# Mutating a minibinder against a Hymenobacter cytochrome b5 domain

The surface this binder covers is a patch of loops and helix, where a leucine and a tyrosine lie among charged and polar side chains. It belongs to a cytochrome b5 domain-containing protein from Hymenobacter. The binder, 84 residues long, meets it mainly with its first and third helices. All structures and binding effects here are computed, and none is measured.

Target sequence: MSDALTTYTKSQLALRNGQDRDEIWVAYQGNIYDVTRSRLWQRGNHYEHWAGQDLTRELDEDAPHLATVFDKFQIIGTLKS

Starting binder: SEEDEEVIEFIKMTLKWIERQIEKFADYPEIVKKLKKRLKEVEKAVKELYKNGLPDKALFKAMGKMLEFVQLVRKFKKELKENQ

Modelled complex:
């Protein structure tokens, strides 16, 4: 029924920060979102946050807006815990 | 476009969050006054962004003003904790 998503390590995620590589990925609550085409994450930056990492704590700490930002983006994998 | 809609939705959600933050400080009129003054700077940058058709340069400027607002909220939250 469901497709198996690729599990990535933190090291694999870290390369996709829009600086080391062109891909821009963010992990949130175990899911990895491809935000490469987002105008809000240009060059890997969103406010004081940087792509290529698990931002669950940062985005859950009463940050403006942020869970619904990912609704438009495809989950491309999961983050190895 | 979908990219323009992303920007517009982001702006709307951020302004609603700002409104909620100001409401949270309702018992502190001096904080509310300072937050409302900073909100005017955010609104000015948002107006310029829309006027110019959502260019990246104006978007980055608007996001910079929004970040300054977030930082001000964090400052006041910290100050109120220190007074408890």

Each mutant is built on the running best, initially the starting binder, and compared with it. Residues belong to the binder unless marked as the target's.

## Glu6Asn + Trp17Ile + Asp56Tyr

Say we engineer Glu6Asn + Trp17Ile + Asp56Tyr into the binder. Gain, loss, or no real change in binding?

Prediction: A large loss.

In the starting binder, Glu6 hydrogen-bonds to target Ser38, Trp17 rests on target Ala63 and Pro64, and Asp56 forms a salt bridge with target Arg39. The mutant cannot be placed reliably on the target, and no single mutation can be blamed.

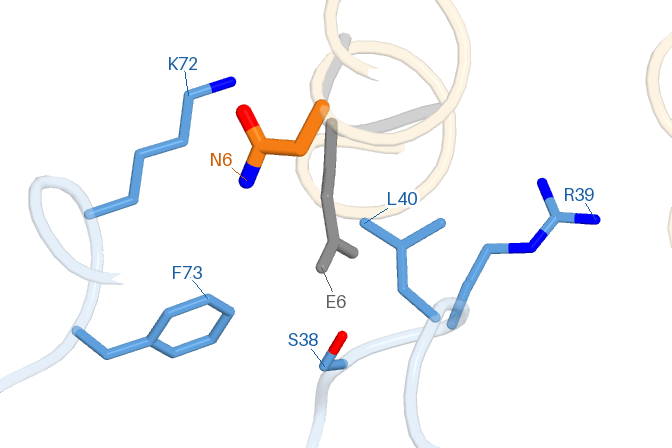
Glu6Asn overlaid on the earlier pose, with the old side chain gray, the new one orange, and target Ser38, Arg39 and Leu40 among the blue residues. Only one of the repeated predictions is pictured each time, with dashes for its possible hydrogen bonds; the text goes by what most predictions agree on, which may be fewer bonds.

## Leu39Lys

Would Leu39Lys strengthen the binder's grip?

Prediction: No, binding stays roughly where it was.

This position lies on helix 2, where neither leucine nor lysine keeps steady contact with the target. Elsewhere, Arg74 picks up contact with target Asp62, to no evident benefit. Leucine stays.

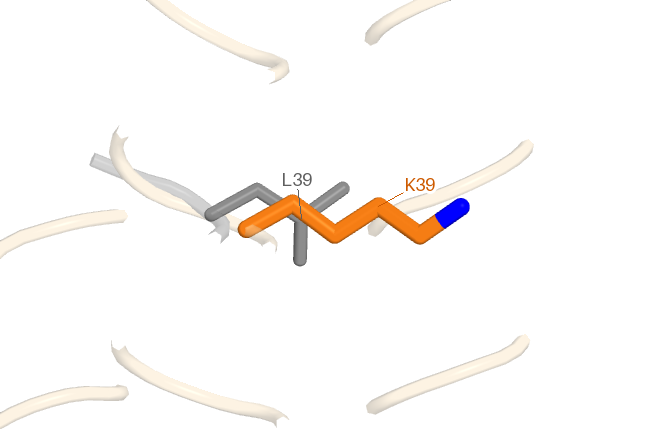
Leu39Lys, with no target residue close enough to draw.

## Thr14Ile

Does Thr14Ile hurt binding?

Prediction: Yes, it hurts badly.

Thr14, on helix 1, only grazes target Tyr47, yet with isoleucine the model finds no convincing bound arrangement. Such a faint contact does not explain so large an effect.

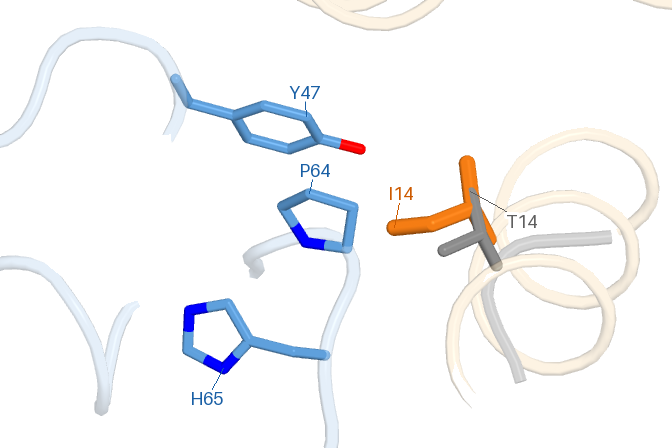
Thr14Ile with target Tyr47, Pro64 and His65.

## Arg74His

For binding, is Arg74His an upgrade or a downgrade?

Prediction: A steep downgrade.

Arg74 reaches from helix 3 to form a salt bridge with target Glu48. Histidine is shorter and mostly uncharged at neutral pH, so it probably cannot replace that link, although the mutant's placement is too uncertain to tell.

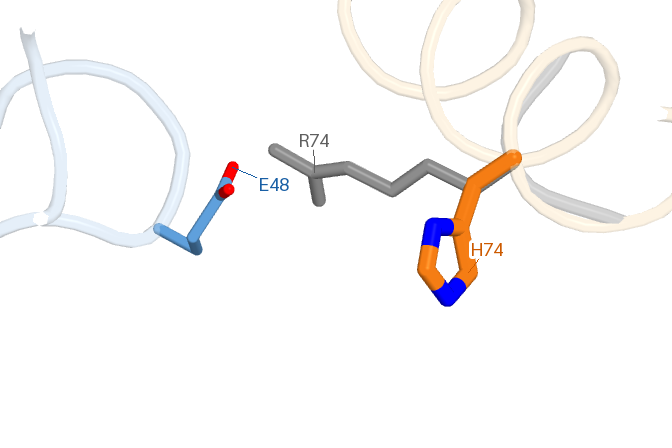
Arg74His overlaid on the earlier pose, with target Glu48.

## Glu9His + Arg74Gln + Lys77Arg

Does Glu9His + Arg74Gln + Lys77Arg make the binder less effective?

Prediction: Yes, far less effective.

Glu9 only brushes target Lys72, while Arg74 and Lys77 form salt bridges with target Glu48 and Asp62, respectively. No dependable complex emerges for the mutant. Losing the charge at position 74 is a plausible cause, though the other mutations may contribute.

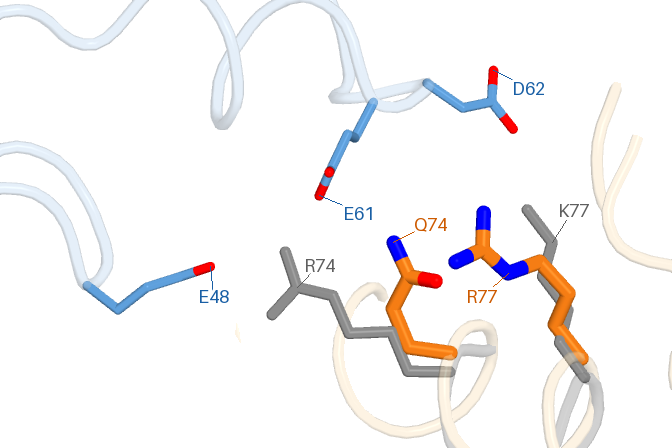
Arg74Gln + Lys77Arg overlaid on the earlier pose, with target Glu48, Glu61 and Asp62.

## Met13Ser + Trp17Met + Lys77Arg

What would you expect Met13Ser + Trp17Met + Lys77Arg to do to binding, if anything?

Prediction: Probably weaken it greatly.

Met13 lightly touches target His65, Thr68 and Val69, and Trp17 lies against target Ala63 and Pro64. Both shrink, while position 77, the partner of target Asp62, stays positive. Lost packing may matter, but without a reliable structure the cause remains open.

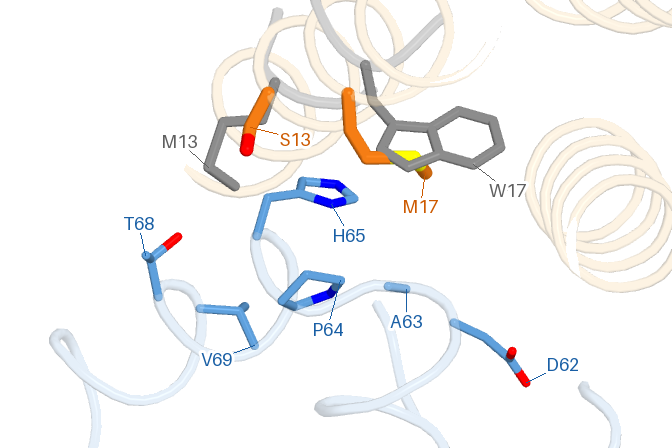
Met13Ser + Trp17Met with target Ala63, Pro64, His65, Thr68 and Val69.

## Glu3Thr

Say we introduce Glu3Thr. Gain, loss, or no real change?

Prediction: No real change.

Near the start of helix 1, threonine gives up a salt bridge with target Arg37 but still leans on target Arg39. A new bridge from Glu5 to target Lys72 may compensate. The starting binder remains the running best.

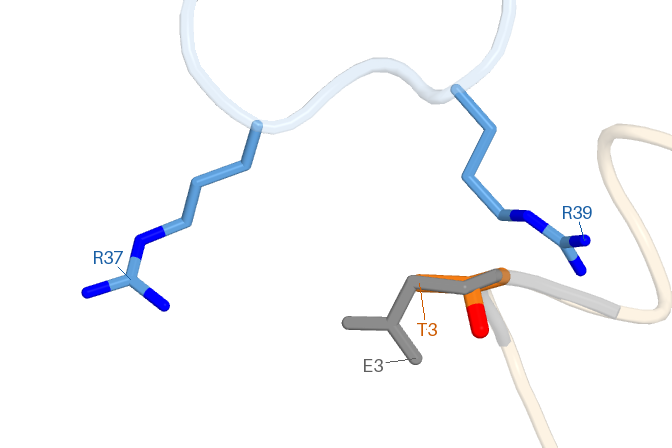
Glu3Thr with target Arg37 and Arg39.

## Phe60Leu + Met66Glu + Val70Met

Would Phe60Leu + Met66Glu + Val70Met strengthen the grip?

Prediction: Yes, it strengthens binding.

All three sit on helix 3. Leu60 largely lets go of target Gln42. Glu66 hydrogen-bonds to target Tyr47, where methionine only packed. Val70 touched target Pro64, whereas the longer, flexible Met70 spreads across target Tyr47, His65 and Leu66.

Trp17 also shifts from target Ala63 and Pro64 to target His65, gaining a hydrogen bond. The new packing and polar pairing plausibly help, but the credit belongs to the set, which is carried forward as the running best.

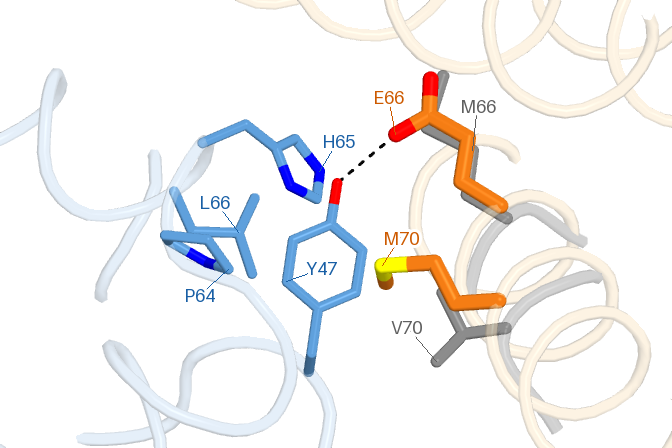
Met66Glu + Val70Met with target Tyr47, Pro64, His65 and Leu66.

## Phe10Ile

Does Phe10Ile hurt binding?

Prediction: Yes, it hurts.

From helix 1, Phe10 nestles against target Leu40, His46, Tyr47, Leu66 and Val69. Isoleucine reaches only target Leu40 and His65, and Trp17 loses its hydrogen bond. It seems to surrender the ring's packing without offering a polar interaction in return.

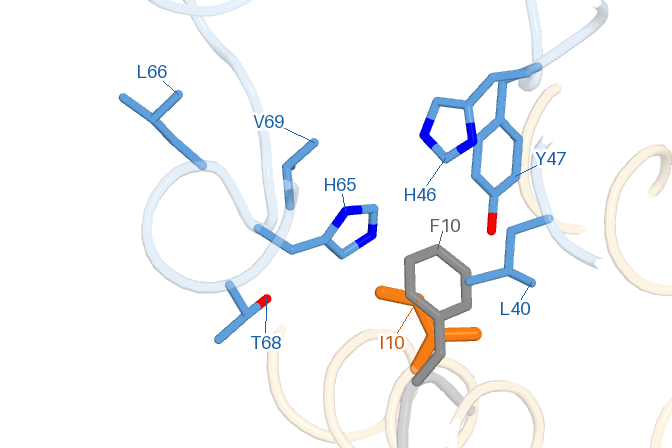
Phe10Ile with target Leu40, His46, Tyr47, His65 and Leu66.

## Phe10Tyr + Leu67Asn + Arg74Ser

Is Phe10Tyr + Leu67Asn + Arg74Ser an upgrade or a downgrade?

Prediction: A major downgrade.

Tyr10 loses touch with target Tyr47 and Val69, and Asn67 with target Glu48. Ser74 cannot keep the salt bridge to that glutamate, although Gln71 now hydrogen-bonds to it. The result fits a need for Arg74 without isolating it.

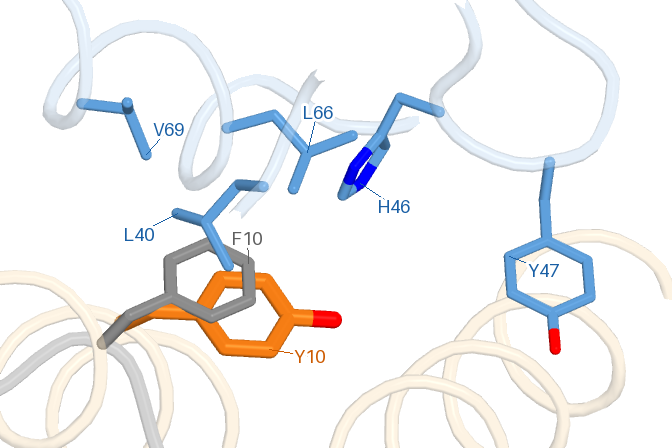
Phe10Tyr with target Leu40, His46, Tyr47, Leu66 and Val69.

## Glu6Asp

Does Glu6Asp make the binder less effective?

Prediction: Yes, less effective.

Glu6 hydrogen-bonds to target Ser38 and the backbone of target Arg39, and lies against target Leu40. Aspartate, one carbon shorter, leaves that loop and pairs with target Lys72. The charge is unchanged, so reach appears to matter.

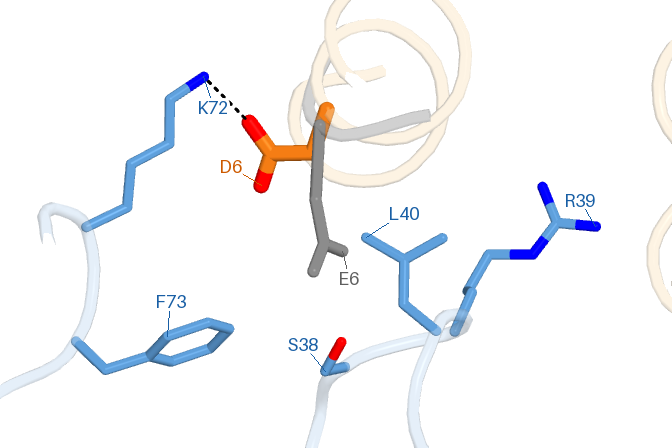
Glu6Asp with target Ser38, Arg39, Leu40 and Lys72.

## Phe10Asn

What would you expect Phe10Asn to do to binding, if anything?

Prediction: Probably strengthen it.

Asparagine sheds much of the ring's packing, but stays against target Leu40 and adds a hydrogen bond to target Tyr47. Isoleucine's side chain cannot make that bond, which may explain their opposite outcomes. Although Glu9 loses a salt bridge with target Lys72, this mutant becomes the running best.

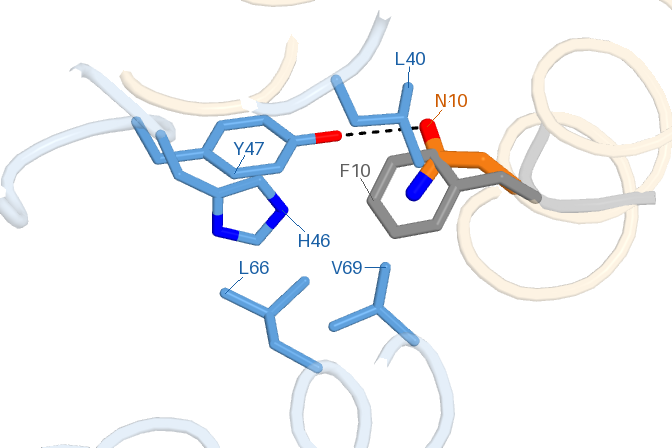
Phe10Asn with target Leu40, His46, Tyr47, Leu66 and Val69.

## Glu3Gln

Say we build in Glu3Gln. Gain, loss, or no real change?

Prediction: No real change.

Glutamine rests on target Arg39 just as glutamate does, again suggesting that this charge is dispensable. Around target His65, Thr14 gains contact, Met13 loses it, and Trp17 drops its hydrogen bond. The mutation is not kept.

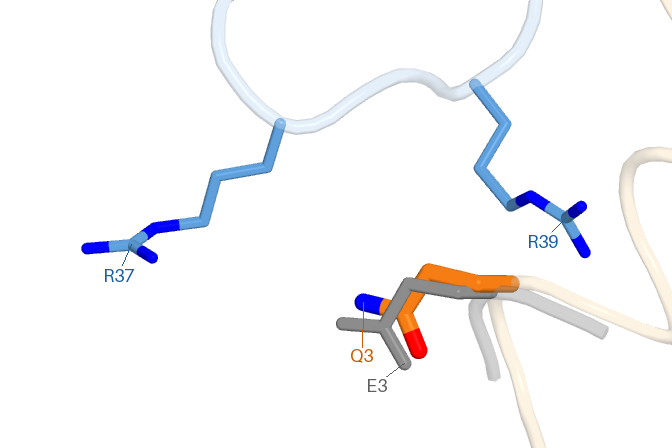
Glu3Gln with target Arg37 and Arg39.

## Val7Glu

Would Val7Glu strengthen the grip?

Prediction: No, it weakens the grip severely.

Val7 presses against target Arg39. Glutamate might seem a natural partner for arginine, but the mutant yields no trustworthy complex. Asp4 and Asp56 already pair with that arginine, so another acid may crowd like charges together while removing nonpolar packing.

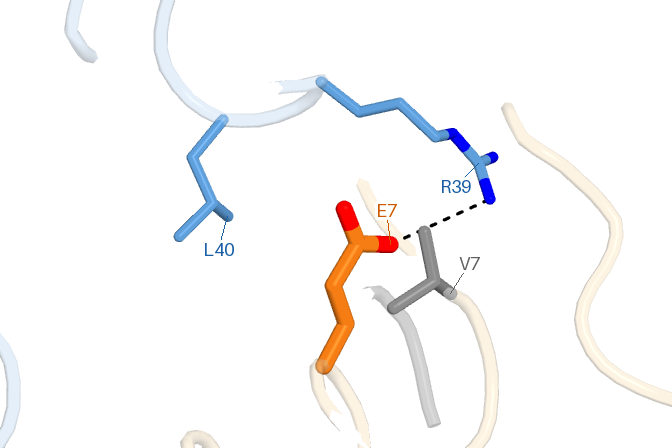
Val7Glu with target Arg39 and Leu40.

## Asp56Glu

Does Asp56Glu hurt binding?

Prediction: Yes, a great deal.

Early in helix 3, Asp56 forms a salt bridge with target Arg39 and a hydrogen bond with target Gln42. Glutamate merely skims them and target Arg43. Its extra carbon probably carries the acidic group out of position.

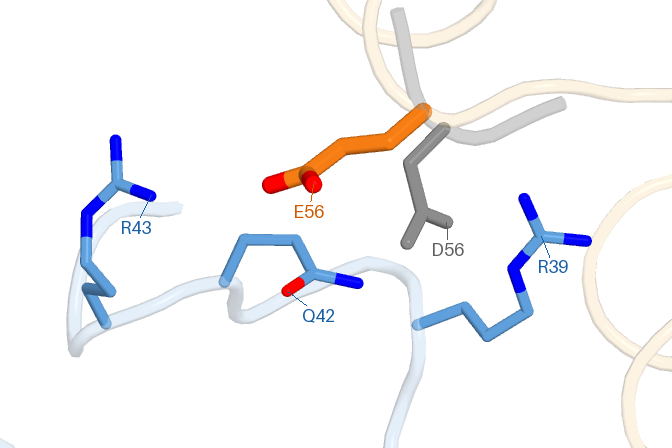
Asp56Glu with target Arg39, Gln42 and Arg43.

## Thr14Ile revisited

On the current running best, is Thr14Ile an upgrade or a downgrade?

Prediction: An upgrade.

Threonine grazes target Tyr47, and isoleucine adds only faint contact with target His65 and Leu66. Glu9 also regains its salt bridge with target Lys72. These contacts do not fully explain the reversal, but the mutations adopted since the earlier attempt may leave room for a larger nonpolar group. Ile14 joins the running best.

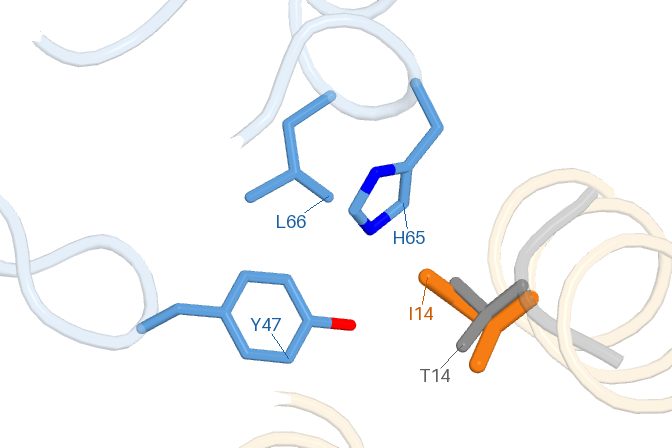
Thr14Ile with target Tyr47, His65 and Leu66.

## Met13Leu

Does Met13Leu make the binder less effective?

Prediction: Yes, less effective.

Either side chain only brushes the surface around target His65 and Thr68, so the cost may be indirect. Ile14 settles against target Tyr47, but Glu9 loses its bridge to target Lys72 and Met70 slips off target His65.

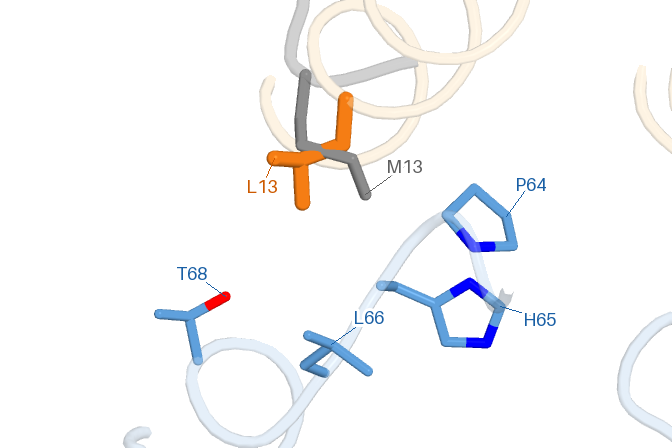
Met13Leu with target Pro64, His65, Leu66 and Thr68.

## Glu6Asp revisited

What would you expect Glu6Asp to do with Asn10 and Ile14 in place?

Prediction: Probably weaken binding.

Aspartate again trades the hydrogen bonds to target Ser38 and Arg39 for a salt bridge with target Lys72, and Met70 loses contact with target His65. The repeat supports the idea that this position needs glutamate's length.

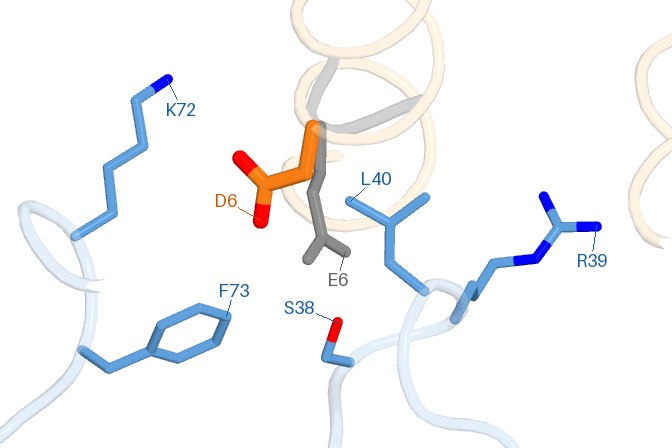
Glu6Asp with target Ser38, Arg39, Leu40 and Lys72.

## Leu67Phe

Say we engineer in Leu67Phe. Gain, loss, or no real change?

Prediction: A large loss.

Phenylalanine touches target Tyr47 and Glu48 as leucine does, but its bulk seems to disturb its helix 3 neighbours. Met70 comes away from target His65 and Leu66, and Arg74 switches its salt bridge from target Glu48 to target Asp62. Leucine stays.

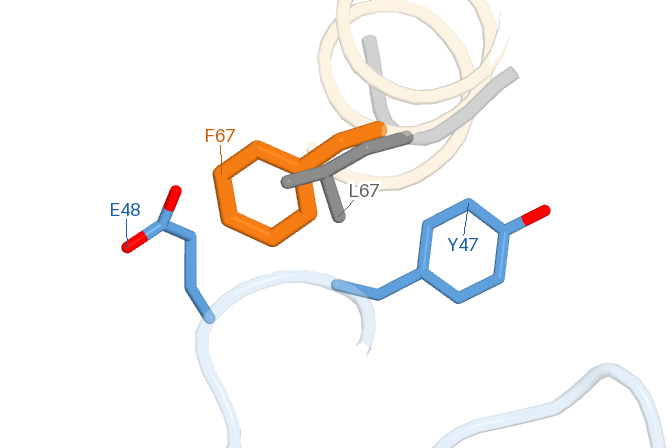
Leu67Phe with target Tyr47 and Glu48.

## What this target wants from a binder

The best design overall carries Phe10Asn + Thr14Ile + Phe60Leu + Met66Glu + Val70Met. It is predicted to bind far better than the starting binder, and its interface is modelled with confidence.

Final binder: SEEDEEVIENIKMILKWIERQIEKFADYPEIVKKLKKRLKEVEKAVKELYKNGLPDKALLKAMGKELEFMQLVRKFKKELKENQ

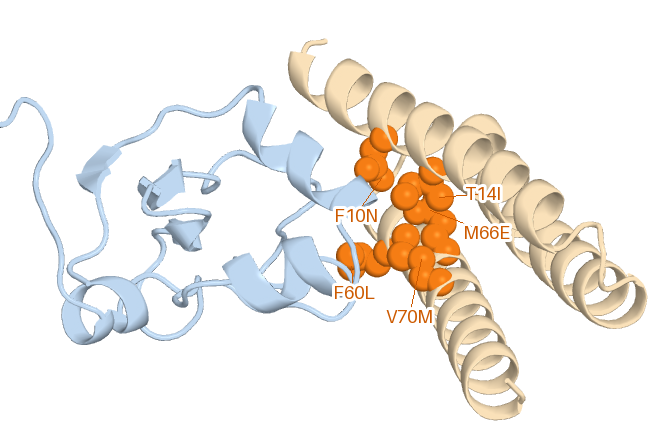
The final complex, with the target pale blue, the binder pale orange and the mutated side chains as orange spheres.

Around target Tyr47, the predictions favor hydrogen-bonding partners, Asn10 and Glu66, alongside nonpolar packing from Met63, Leu67 and Met70. Met70 and Trp17 also cover target His65, though Glu66 and Met70 are supported only as part of a set with Leu60. At the fringe, methionine is preferred to leucine at position 13, and isoleucine at 14 is favored only in the remodelled interface.

Along the target loop from Ser38 to Gln42, the predictions favor acids of particular lengths: glutamate at binder position 6 and aspartate at 56. Asp4, Val7, Leu59 and the backbone of Leu54 help enclose target Arg39, while position 3 tolerates neutral polar replacements. Across the site, arginine at 74 is the favored partner for target Glu48.

The changes to avoid, by these predictions, are an acid at position 7, an aromatic ring at 67, isoleucine at 10, loss of the arginine at 74, and seemingly harmless swaps between aspartate and glutamate at 6 or 56.